Client: I have a 76-residue minibinder for the Activator of Hsp90 ATPase AHSA1-like N-terminal domain-containing protein from Mesangiospermae.

The target sequence, possibly a single domain, is: MATEAEDAEKQSSYTYWVREARDDAAPLPVPKKLTADDISKQSQANPNSLGSVWNQAGTWEERNLNTWASNRIKELLGSLGTLEFSSGNANISEVSKCSGDAFLVTVRNKKRVGYTYELTLKFKGEWLVKEEKKKIKGHLDIPEFSFGELDELQMEARLNDDKDLTAEEKMRIKKDLRSFLIPIRGKLVEFEQELKNR

The starting design is: SLLSRLMGEVEGIQSDMRELMRKGEVKPRSIKNLPEKFRGVLNKAKGDPEVFEILKNVILDFLEMVLKKYFVDINN

Co-folded model of the target and the binder:
């Protein structure tokens, strides 16, 4: 490494050229001189950052927001009230799966956020089936979504213990449950706004 | 030269990432591991501050380009 450094200086025109080609890049941070000891100490922080070689110069930082974000998604979806249908009602009893990540990245003093989550919600409700009120429980599965994907959010309902239901009855109940998609999307839009304003 | 060799490694990583982007296979979590792919190259330059700074800025320019596509800017 040491002897090749002198030749790299004569090739600095490449860097000069690349830097000019990216005029919209963030301002160049003040260079930080690193010792070998500083670089070796950062090996433990590596999954979510470029290590201390970037951090002290303020050129790249990552902040994991998953604890706040997952808790906030659960709070928002847990605040949904009961939905009424023509032949029944239901509410969300629990967010049983909230799998994913949210994180803030700061590069050259410009902050950006991103997230990806997959959700499973438990529901419980009552429907009029064969002229009797029947308690029905199940899940709402929401596949992975990120910024820009809420308008096309997908959701599938799964019913527990449905052996006593005809195919037509299951279809009607699942159709009623799809009406949860609108208020769920609304809460996730609130989540996106809160993440963007942190 | 050291710069030429290490720039070749950087360009290889960039090419692999551009291919994933073209295929639509990139999510925000994909970017979490991207700085780590470049860390090995930067470590090889750590004894040469001028090469290190050159590579660092080339990498940061690329990472910002990717972030602009998959993340949302915040200024507040």
């Amino acid at each position: 490494m040491a002897t090749e450094a002198e030749d790299a200086e004569k090739q600095s025109s490449y860097t000069y050229w690349v830097r000019e080609a990216r005029d919209d890049a963030a301002p160049l941070p003040v260079p930080k001189k690193l010792t070998a000891d500083d670089i070796s100490k950062q090996s433990q922080a590596n999954p979510n950052s470029l290590g201390s070689v970037w951090n002290q110069a303020g050129t790249w930082e990552e902040r994991n927001l998953n604890t706040w974000a997952s808790n906030r998604i659960k709070e928002l979806l847990g605040s949904l009230g009961t939905l009424e249908f023509s032949s029944g009602n239901a509410n969300i009893s629990e967010v049983s799966k909230c799998s994913g990540d949210a994180f803030l990245v700061t590069v050259r003093n410009k902050k950006r956020v991103g997230y990806t989550y997959e959700l499973t919600l438990k529901f419980k409700g009552e429907w009029l089936v064969k002229e009797e009120k029947k308690k029905i429980k199940g899940h709402l599965d929401i596949p992975e979504f990120s910024f820009g994907e809420l308008d096309e959010l997908q959701m599938e309902a799964r019913l527990n213990d449905d052996k006593d239901l005809t195919a037509e009855e299951k279809m009607r109940i699942k159709k009623d449950l799809r009406s949860f998609l609108i208020p769920i999307r609304g809460k996730l839009v609130e989540f996106e706004q809160e993440l963007k304003n942190r | 030269s050291l710069l030429s060799r290490l720039m070749g490694e950087v360009e290889g990583i960039q090419s692999d990432m551009r291919e994933l982007m073209r295929k639509g296979e990139v999510k925000p979590r994909s970017i979490k591991n991207l700085p780590e792919k470049f860390r090995g190259v930067l470590n090889k330059a750590k004894g040469d501050p001028e090469v290190f700074e050159i590579l660092k800025n080339v990498i940061l320019d690329f990472l910002e380009m990717v972030l602009k596509k998959y993340f949302v800017d915040i200024n507040n």

How does it sit?

Consultant: Every structure and outcome here is computed, and none comes from a binding measurement. The binder's second and third helices cover the target's Trp54, Trp60, Phe103, Val105 and Val107, while binder Asp61 and Glu64 form salt bridges with target Arg108. The binder's C-terminal tail runs along a target strand, its Val72 and Ile74 making backbone hydrogen bonds to Val113 and Lys111.

Client: Take each round against the parent sequence, the best design so far. What does Glu36Arg+Arg39Lys do?

Consultant: It is predicted to be neutral, so the parent sequence stays. Both positions are in helix 2 and only graze the target beforehand. Afterward, Arg36 brushes target Glu20 and Lys39 has no stable partner, so the new charges seem to find little to do.

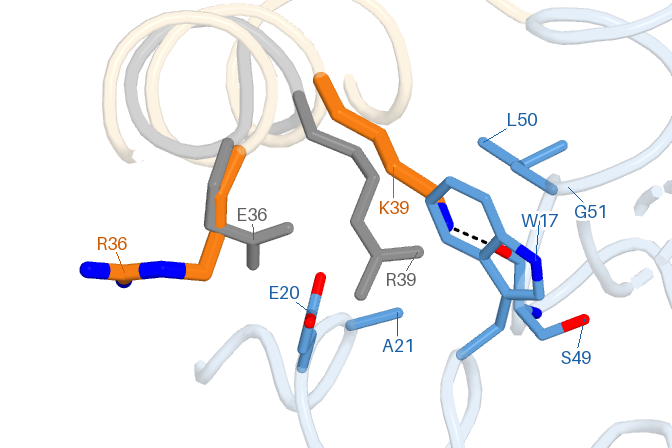
Glu36Arg+Arg39Lys near target Glu20 and Leu50, with old side chains gray, new ones orange and target residues blue. Throughout, dashed lines are the polar contacts of just the one model drawn; some don't hold up in repeat predictions, and the text doesn't count them.

Client: What about Lys27Ile+Val51Ala?

Consultant: Predicted affinity is about the same, and neither mutation is kept. Loop residue 27 skims target Thr116 as either lysine or isoleucine, the latter also brushing Glu144. Position 51, in helix 3, makes no lasting contact either way.

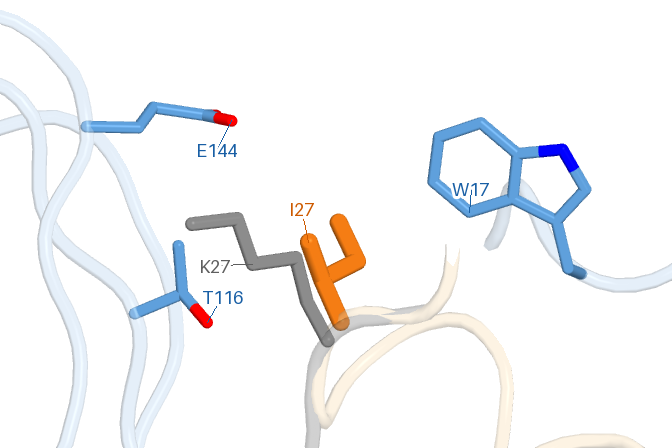
Lys27Ile beside target Thr116 and Glu144.

Client: And Asp61Leu+Phe62Val, in helix 3?

Consultant: That pair ranks worse and is dropped. Leucine cannot replace Asp61's salt bridge to target Arg108, and in the shifted pose binder Asn57 loses its hydrogen bonds to the same arginine. That is a plausible cause, although Phe62, which has no steady target contact, may matter to the binder's own fold.

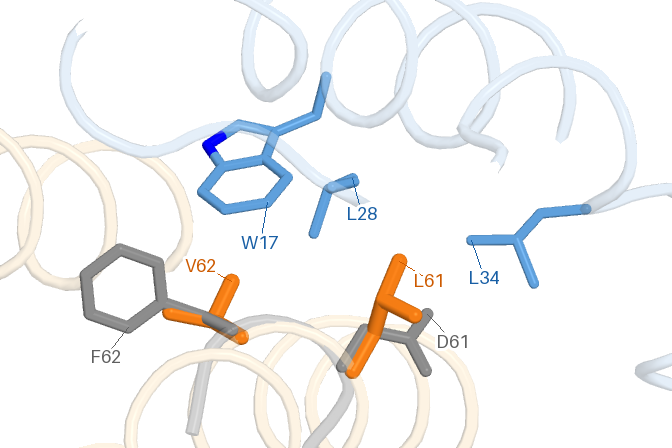
Asp61Leu+Phe62Val with target Trp17, Leu28 and Leu34.

Client: How does Ser30Thr+Ile74Ala fare?

Consultant: It is predicted to bind more tightly and becomes the parent sequence. Position 30, in helix 2, stays off the target. Ile74 lies against target Leu104, Lys111, Val113 and Lys196, whereas alanine keeps only Lys111, backbone hydrogen bond included. Meanwhile binder Asp73 gains a salt bridge to Lys110, and Asn75 a backbone bond to Lys196. A smaller side chain may let the tail settle, but the two mutations cannot be separated.

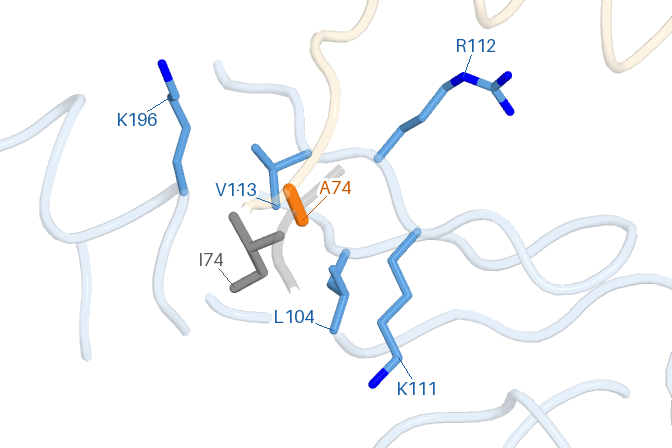
Ile74Ala among target Leu104, Lys111, Val113 and Lys196.

Client: What happens with Pro35Leu alone?

Consultant: The mutation is predicted to be beneficial and is carried forward. In helix 2, proline touches target Trp60 and makes a backbone hydrogen bond to Trp54. Leucine gives up that bond but reaches across Trp60, Glu62 and Val105, probably covering this largely nonpolar patch better. As the pose adjusts, binder Lys32 pairs with target Asp101 and binder Arg39 with Glu62.

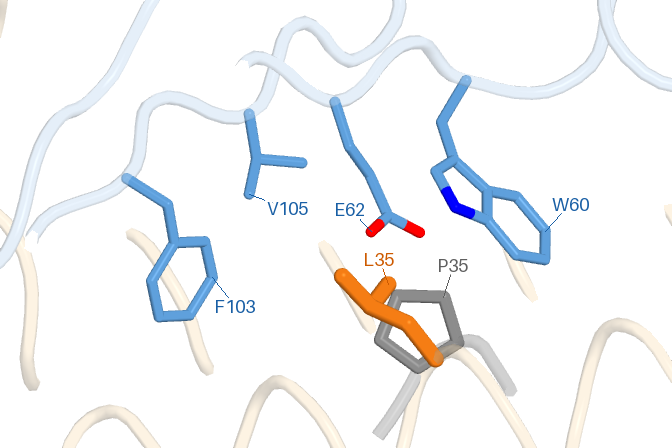
Pro35Leu against target Trp60, Glu62 and Val105.

Client: With that in place, Pro49Tyr+Lys68Arg?

Consultant: It ranks level with the parent sequence, which stands. Both sites are in helix 3. Position 49 has no regular target contact before or after, and arginine at 68 leaves a positive charge near target Arg112, just as lysine does.

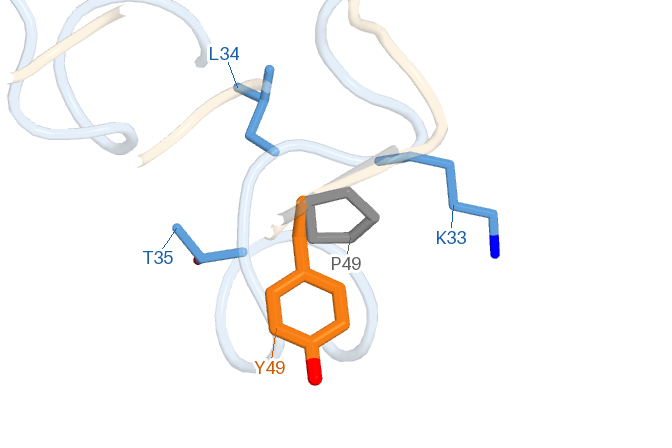
Pro49Tyr with target Lys33, Leu34 and Thr35.

Client: What about Ala74Glu+Asn76Thr in the tail?

Consultant: Predicted affinity is lower, so both are discarded. Glu74 keeps the backbone bond to target Lys111 and adds contact with Leu104, but forms no salt bridge. Thr76 loses asparagine's faint contact with Lys111 and Asn197. An unpaired carboxylate beside a leucine could be costly, though that is an inference.

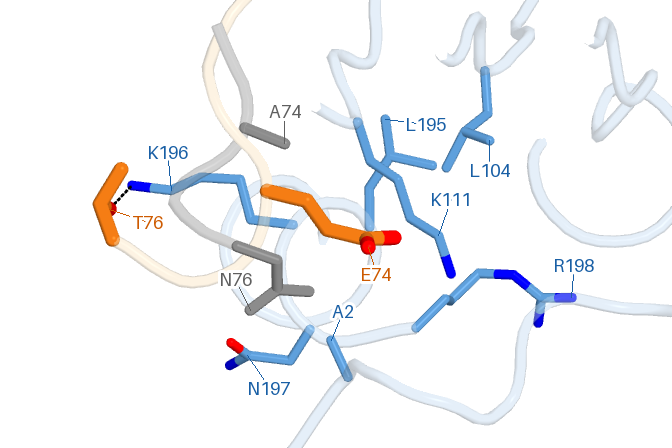
Ala74Glu+Asn76Thr near target Leu104, Lys111 and Asn197.

Client: And Ile31Phe+Ala74Gln?

Consultant: This design is predicted to bind more weakly and is not kept. Phe31, in helix 2, reaches target Val105, which isoleucine does not, but binder Leu35 loses its own contact there. Gln74 retains Lys111 and adds Val113, Lys196 and a hydrogen bond to the backbone of Arg198. The extra contacts do not explain the result. Phe31 may displace Leu35, or position 74 may prefer something small.

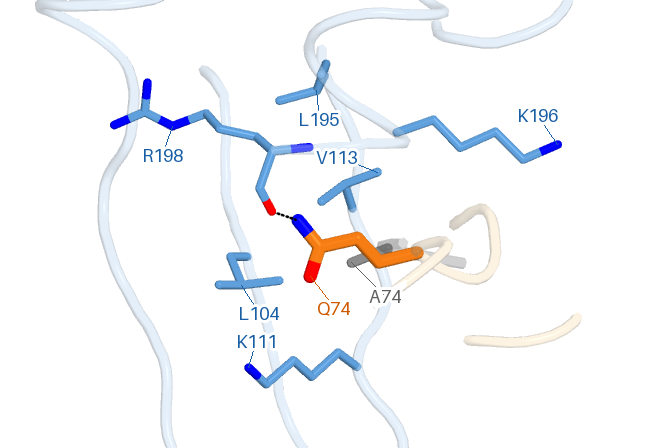
Ala74Gln among target Lys111, Val113, Lys196 and Arg198.

Client: What does Pro28Leu do by itself?

Consultant: It is predicted to be neutral, and proline stays. This helix 2 residue already rests on target Phe103, Tyr115 and Thr116. Leucine extends that to Asp101 and Gly114, but binder Leu35 again comes off Val105, so gain and loss may cancel.

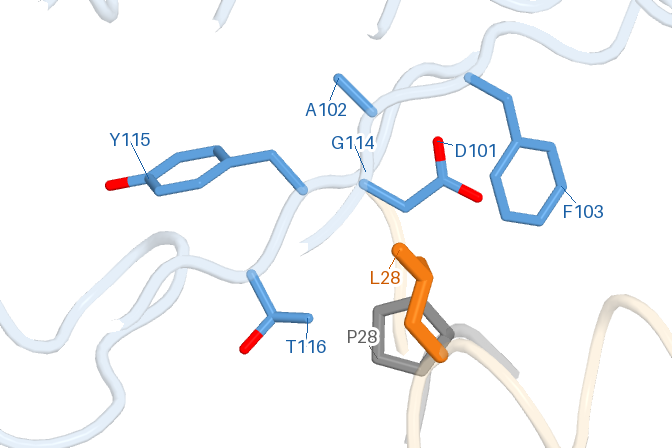
Pro28Leu over target Asp101, Phe103, Tyr115 and Thr116.

Client: How about Lys32Met+Phe52Leu?

Consultant: That ranks better and becomes the new parent sequence. In helix 2, Lys32 touches target Phe103 and bridges to Asp101. Methionine gives up the charge pair and spreads over Glu62, Phe103 and Val105, a surface likely to suit a flexible nonpolar chain. In helix 3, residue 52 moves from target Thr59 to Trp54. Binder Lys27 also gains a salt bridge to Glu144. Either mutation could contribute.

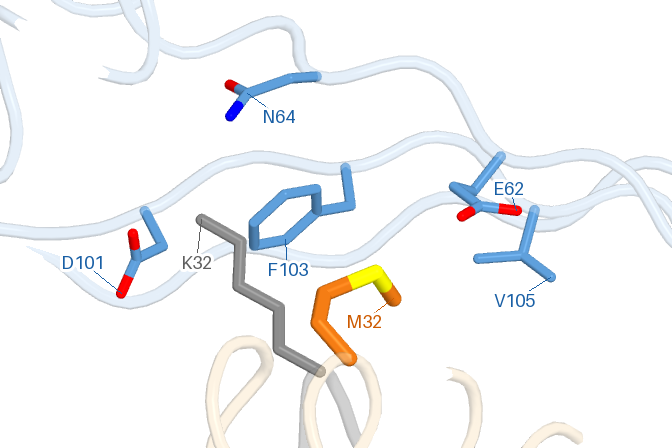
Lys32Met beside target Glu62, Asp101, Phe103 and Val105.

Client: From there, Leu60Glu+Asp73Val?

Consultant: Predicted affinity is essentially unchanged, so neither is adopted. In helix 3, Glu60 keeps leucine's contacts with target Val107 and Arg108, trades Thr59 for Trp60, and adds a salt bridge to Arg108. In the tail, Val73 forfeits aspartate's bridges to Lys110 and Arg112. The two may offset each other.

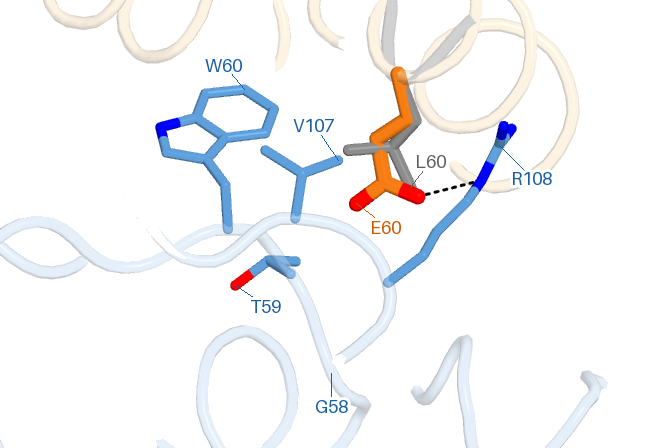
Leu60Glu near target Trp60, Val107 and Arg108.

Client: What about Lys27Leu+Val72Ala?

Consultant: The pair is predicted to be deleterious and is set aside. Leu27 lies on target Thr116 in place of lysine's bridge to Glu144. Ala72 keeps the backbone bond to Val113 and contact with Phe147, but no longer reaches Lys196. Binder Leu60 and Glu64 also slip off Val107, suggesting an effect beyond the mutated sites.

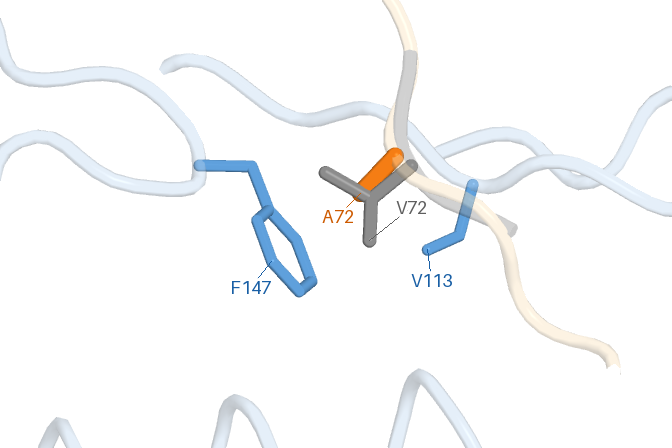
Val72Ala beside target Val113 and Phe147.

Client: And Lys46Leu+Leu52Phe?

Consultant: It ranks about equal, leaving the parent sequence in place. Leu46, in helix 2, finds target Ile39 where lysine has no partner, and Phe52 returns from Trp54 to Thr59. This hints that Met32 matters more than Leu52 in their joint gain, though Leu46 could be masking a loss.

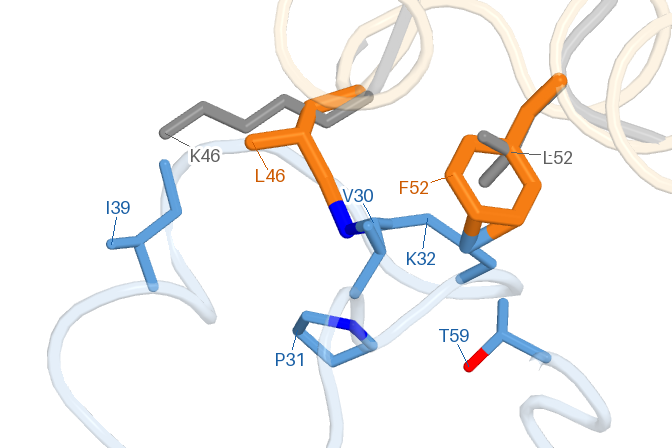
Lys46Leu+Leu52Phe with target Ile39 and Thr59.

Client: What does Asn76Tyr do at the C-terminus?

Consultant: It is predicted to bind about as tightly, and is not retained. Asparagine only grazes target Lys111, while tyrosine contacts Leu65, Leu104, Lys111, Val113 and Arg198 and hydrogen bonds to the backbone of Leu195. However, binder Met32 loses Val105 and Asn75 loses its packing on Lys196, which may offset the added surface.

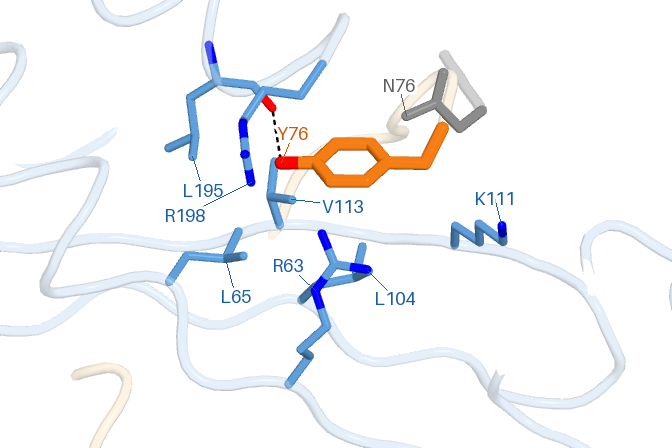
Asn76Tyr among target Leu65, Leu104, Lys111 and Leu195.

Client: How does Val72Leu+Asn76Glu compare?

Consultant: It ranks worse and is dropped. Leu72 keeps valine's contacts and adds packing on target Val113 and Glu192, while Glu76 is as loosely engaged as asparagine. The pose moves, separating binder Asp73 from Lys110 and Leu60 from Val107. The longer side chain may nudge the tail out of place.

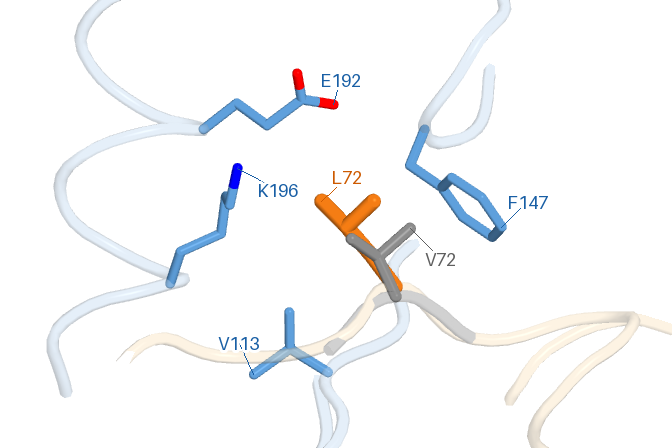
Val72Leu among target Val113, Phe147, Glu192 and Lys196.

Client: And Lys27Leu+Val72Met?

Consultant: Predicted affinity is far lower, so the parent sequence holds. Leu27 again swaps target Glu144 for Thr116. Met72 keeps the Val113 backbone bond and Phe147 but loses Lys196. Binder Met32 also leaves Glu62 and Val105, and Leu67 leaves Val107. Since Lys27Leu is shared with the Val72Ala round, methionine appears to fit worse than alanine.

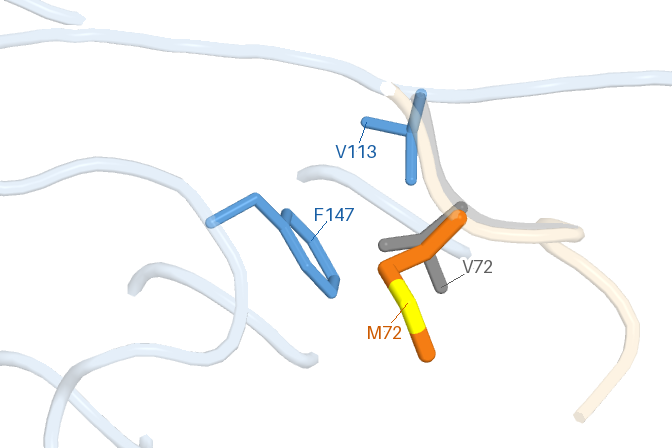
Val72Met beside target Val113 and Phe147.

Client: What about Lys27Glu+Ile59Val?

Consultant: That is predicted to be neutral and is not carried forward. Glu27 replaces the salt bridge to target Glu144 with a like-charge approach, and Val59, in helix 3, touches Trp60 as isoleucine does. The bridge therefore looks dispensable, which points toward position 72 in the rounds containing Lys27Leu.

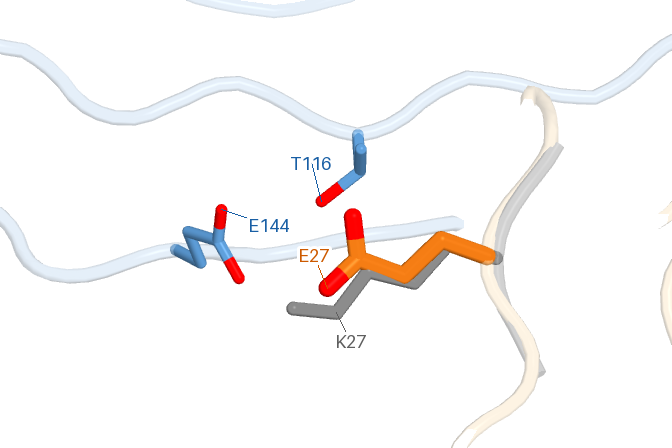
Lys27Glu near target Thr116 and Glu144.

Client: How does Glu64Trp+Val72Ile fare?

Consultant: It is predicted to bind far more weakly and is rejected. In helix 3, Trp64 leans on target Arg108 and Lys110, losing glutamate's salt bridge to Arg108 and its contact with Val107. Ile72 still touches Phe147 but loses both Lys196 and the backbone bond to Val113. Either disruption could account for much of the drop.

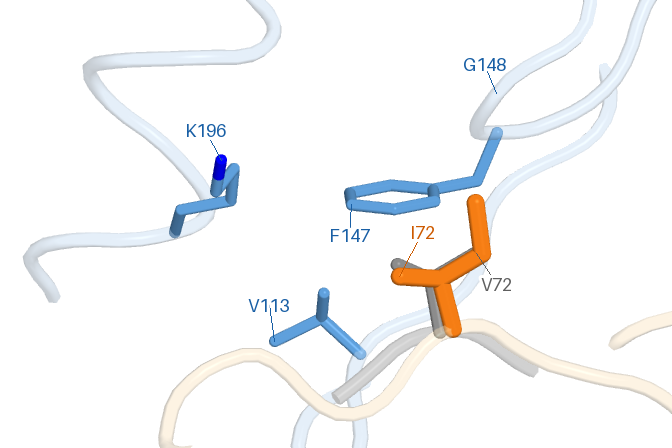
Val72Ile with target Val113, Phe147 and Lys196.

Client: Which design comes out best overall?

Consultant: The one carrying Ser30Thr+Lys32Met+Pro35Leu+Phe52Leu+Ile74Ala. It ranks far better than the start, and its interface is predicted with confidence.

Its sequence is: SLLSRLMGEVEGIQSDMRELMRKGEVKPRTIMNLLEKFRGVLNKAKGDPEVLEILKNVILDFLEMVLKKYFVDANN

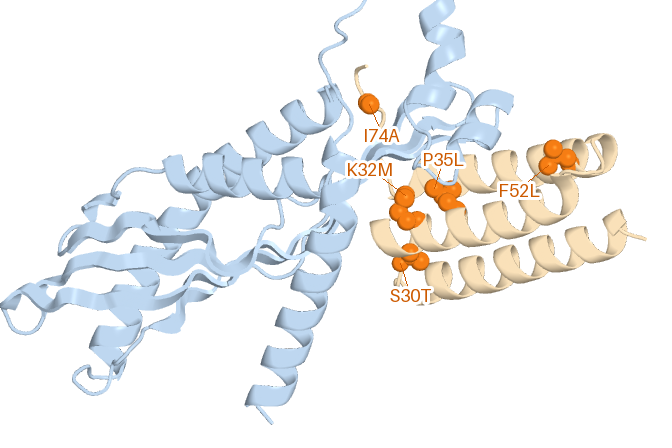
The whole final complex, with the target pale blue, the binder pale orange and side chains that differ from the start as orange spheres.

Client: So what does this target want from a binder?

Consultant: The predictions favor nonpolar cover over the target's Trp60, Phe103, Val105 and Val107. Binder Leu35 has the clearest support, since it improves the ranking on its own. Met32 lies beside it, while Leu63, Leu67 and Phe71, though untested, complete the patch. At the basic edge, they favor keeping acidic Asp61 and Glu64 facing target Arg108.

In the tail, they favor backbone pairing with target Lys111 and Val113, a small residue such as alanine at binder position 74, and valine at 72 against target Phe147 and Lys196. Every replacement of Val72 ranks worse, although each comes with a second mutation.

The changes to avoid, on these predictions, are resizing residue 72, putting long polar side chains at 74 and trading the acids at 61 or 64 for hydrophobic residues. Extra bulk at 28 or 76 brings no predicted gain, so a new contact is best judged alongside whatever it displaces.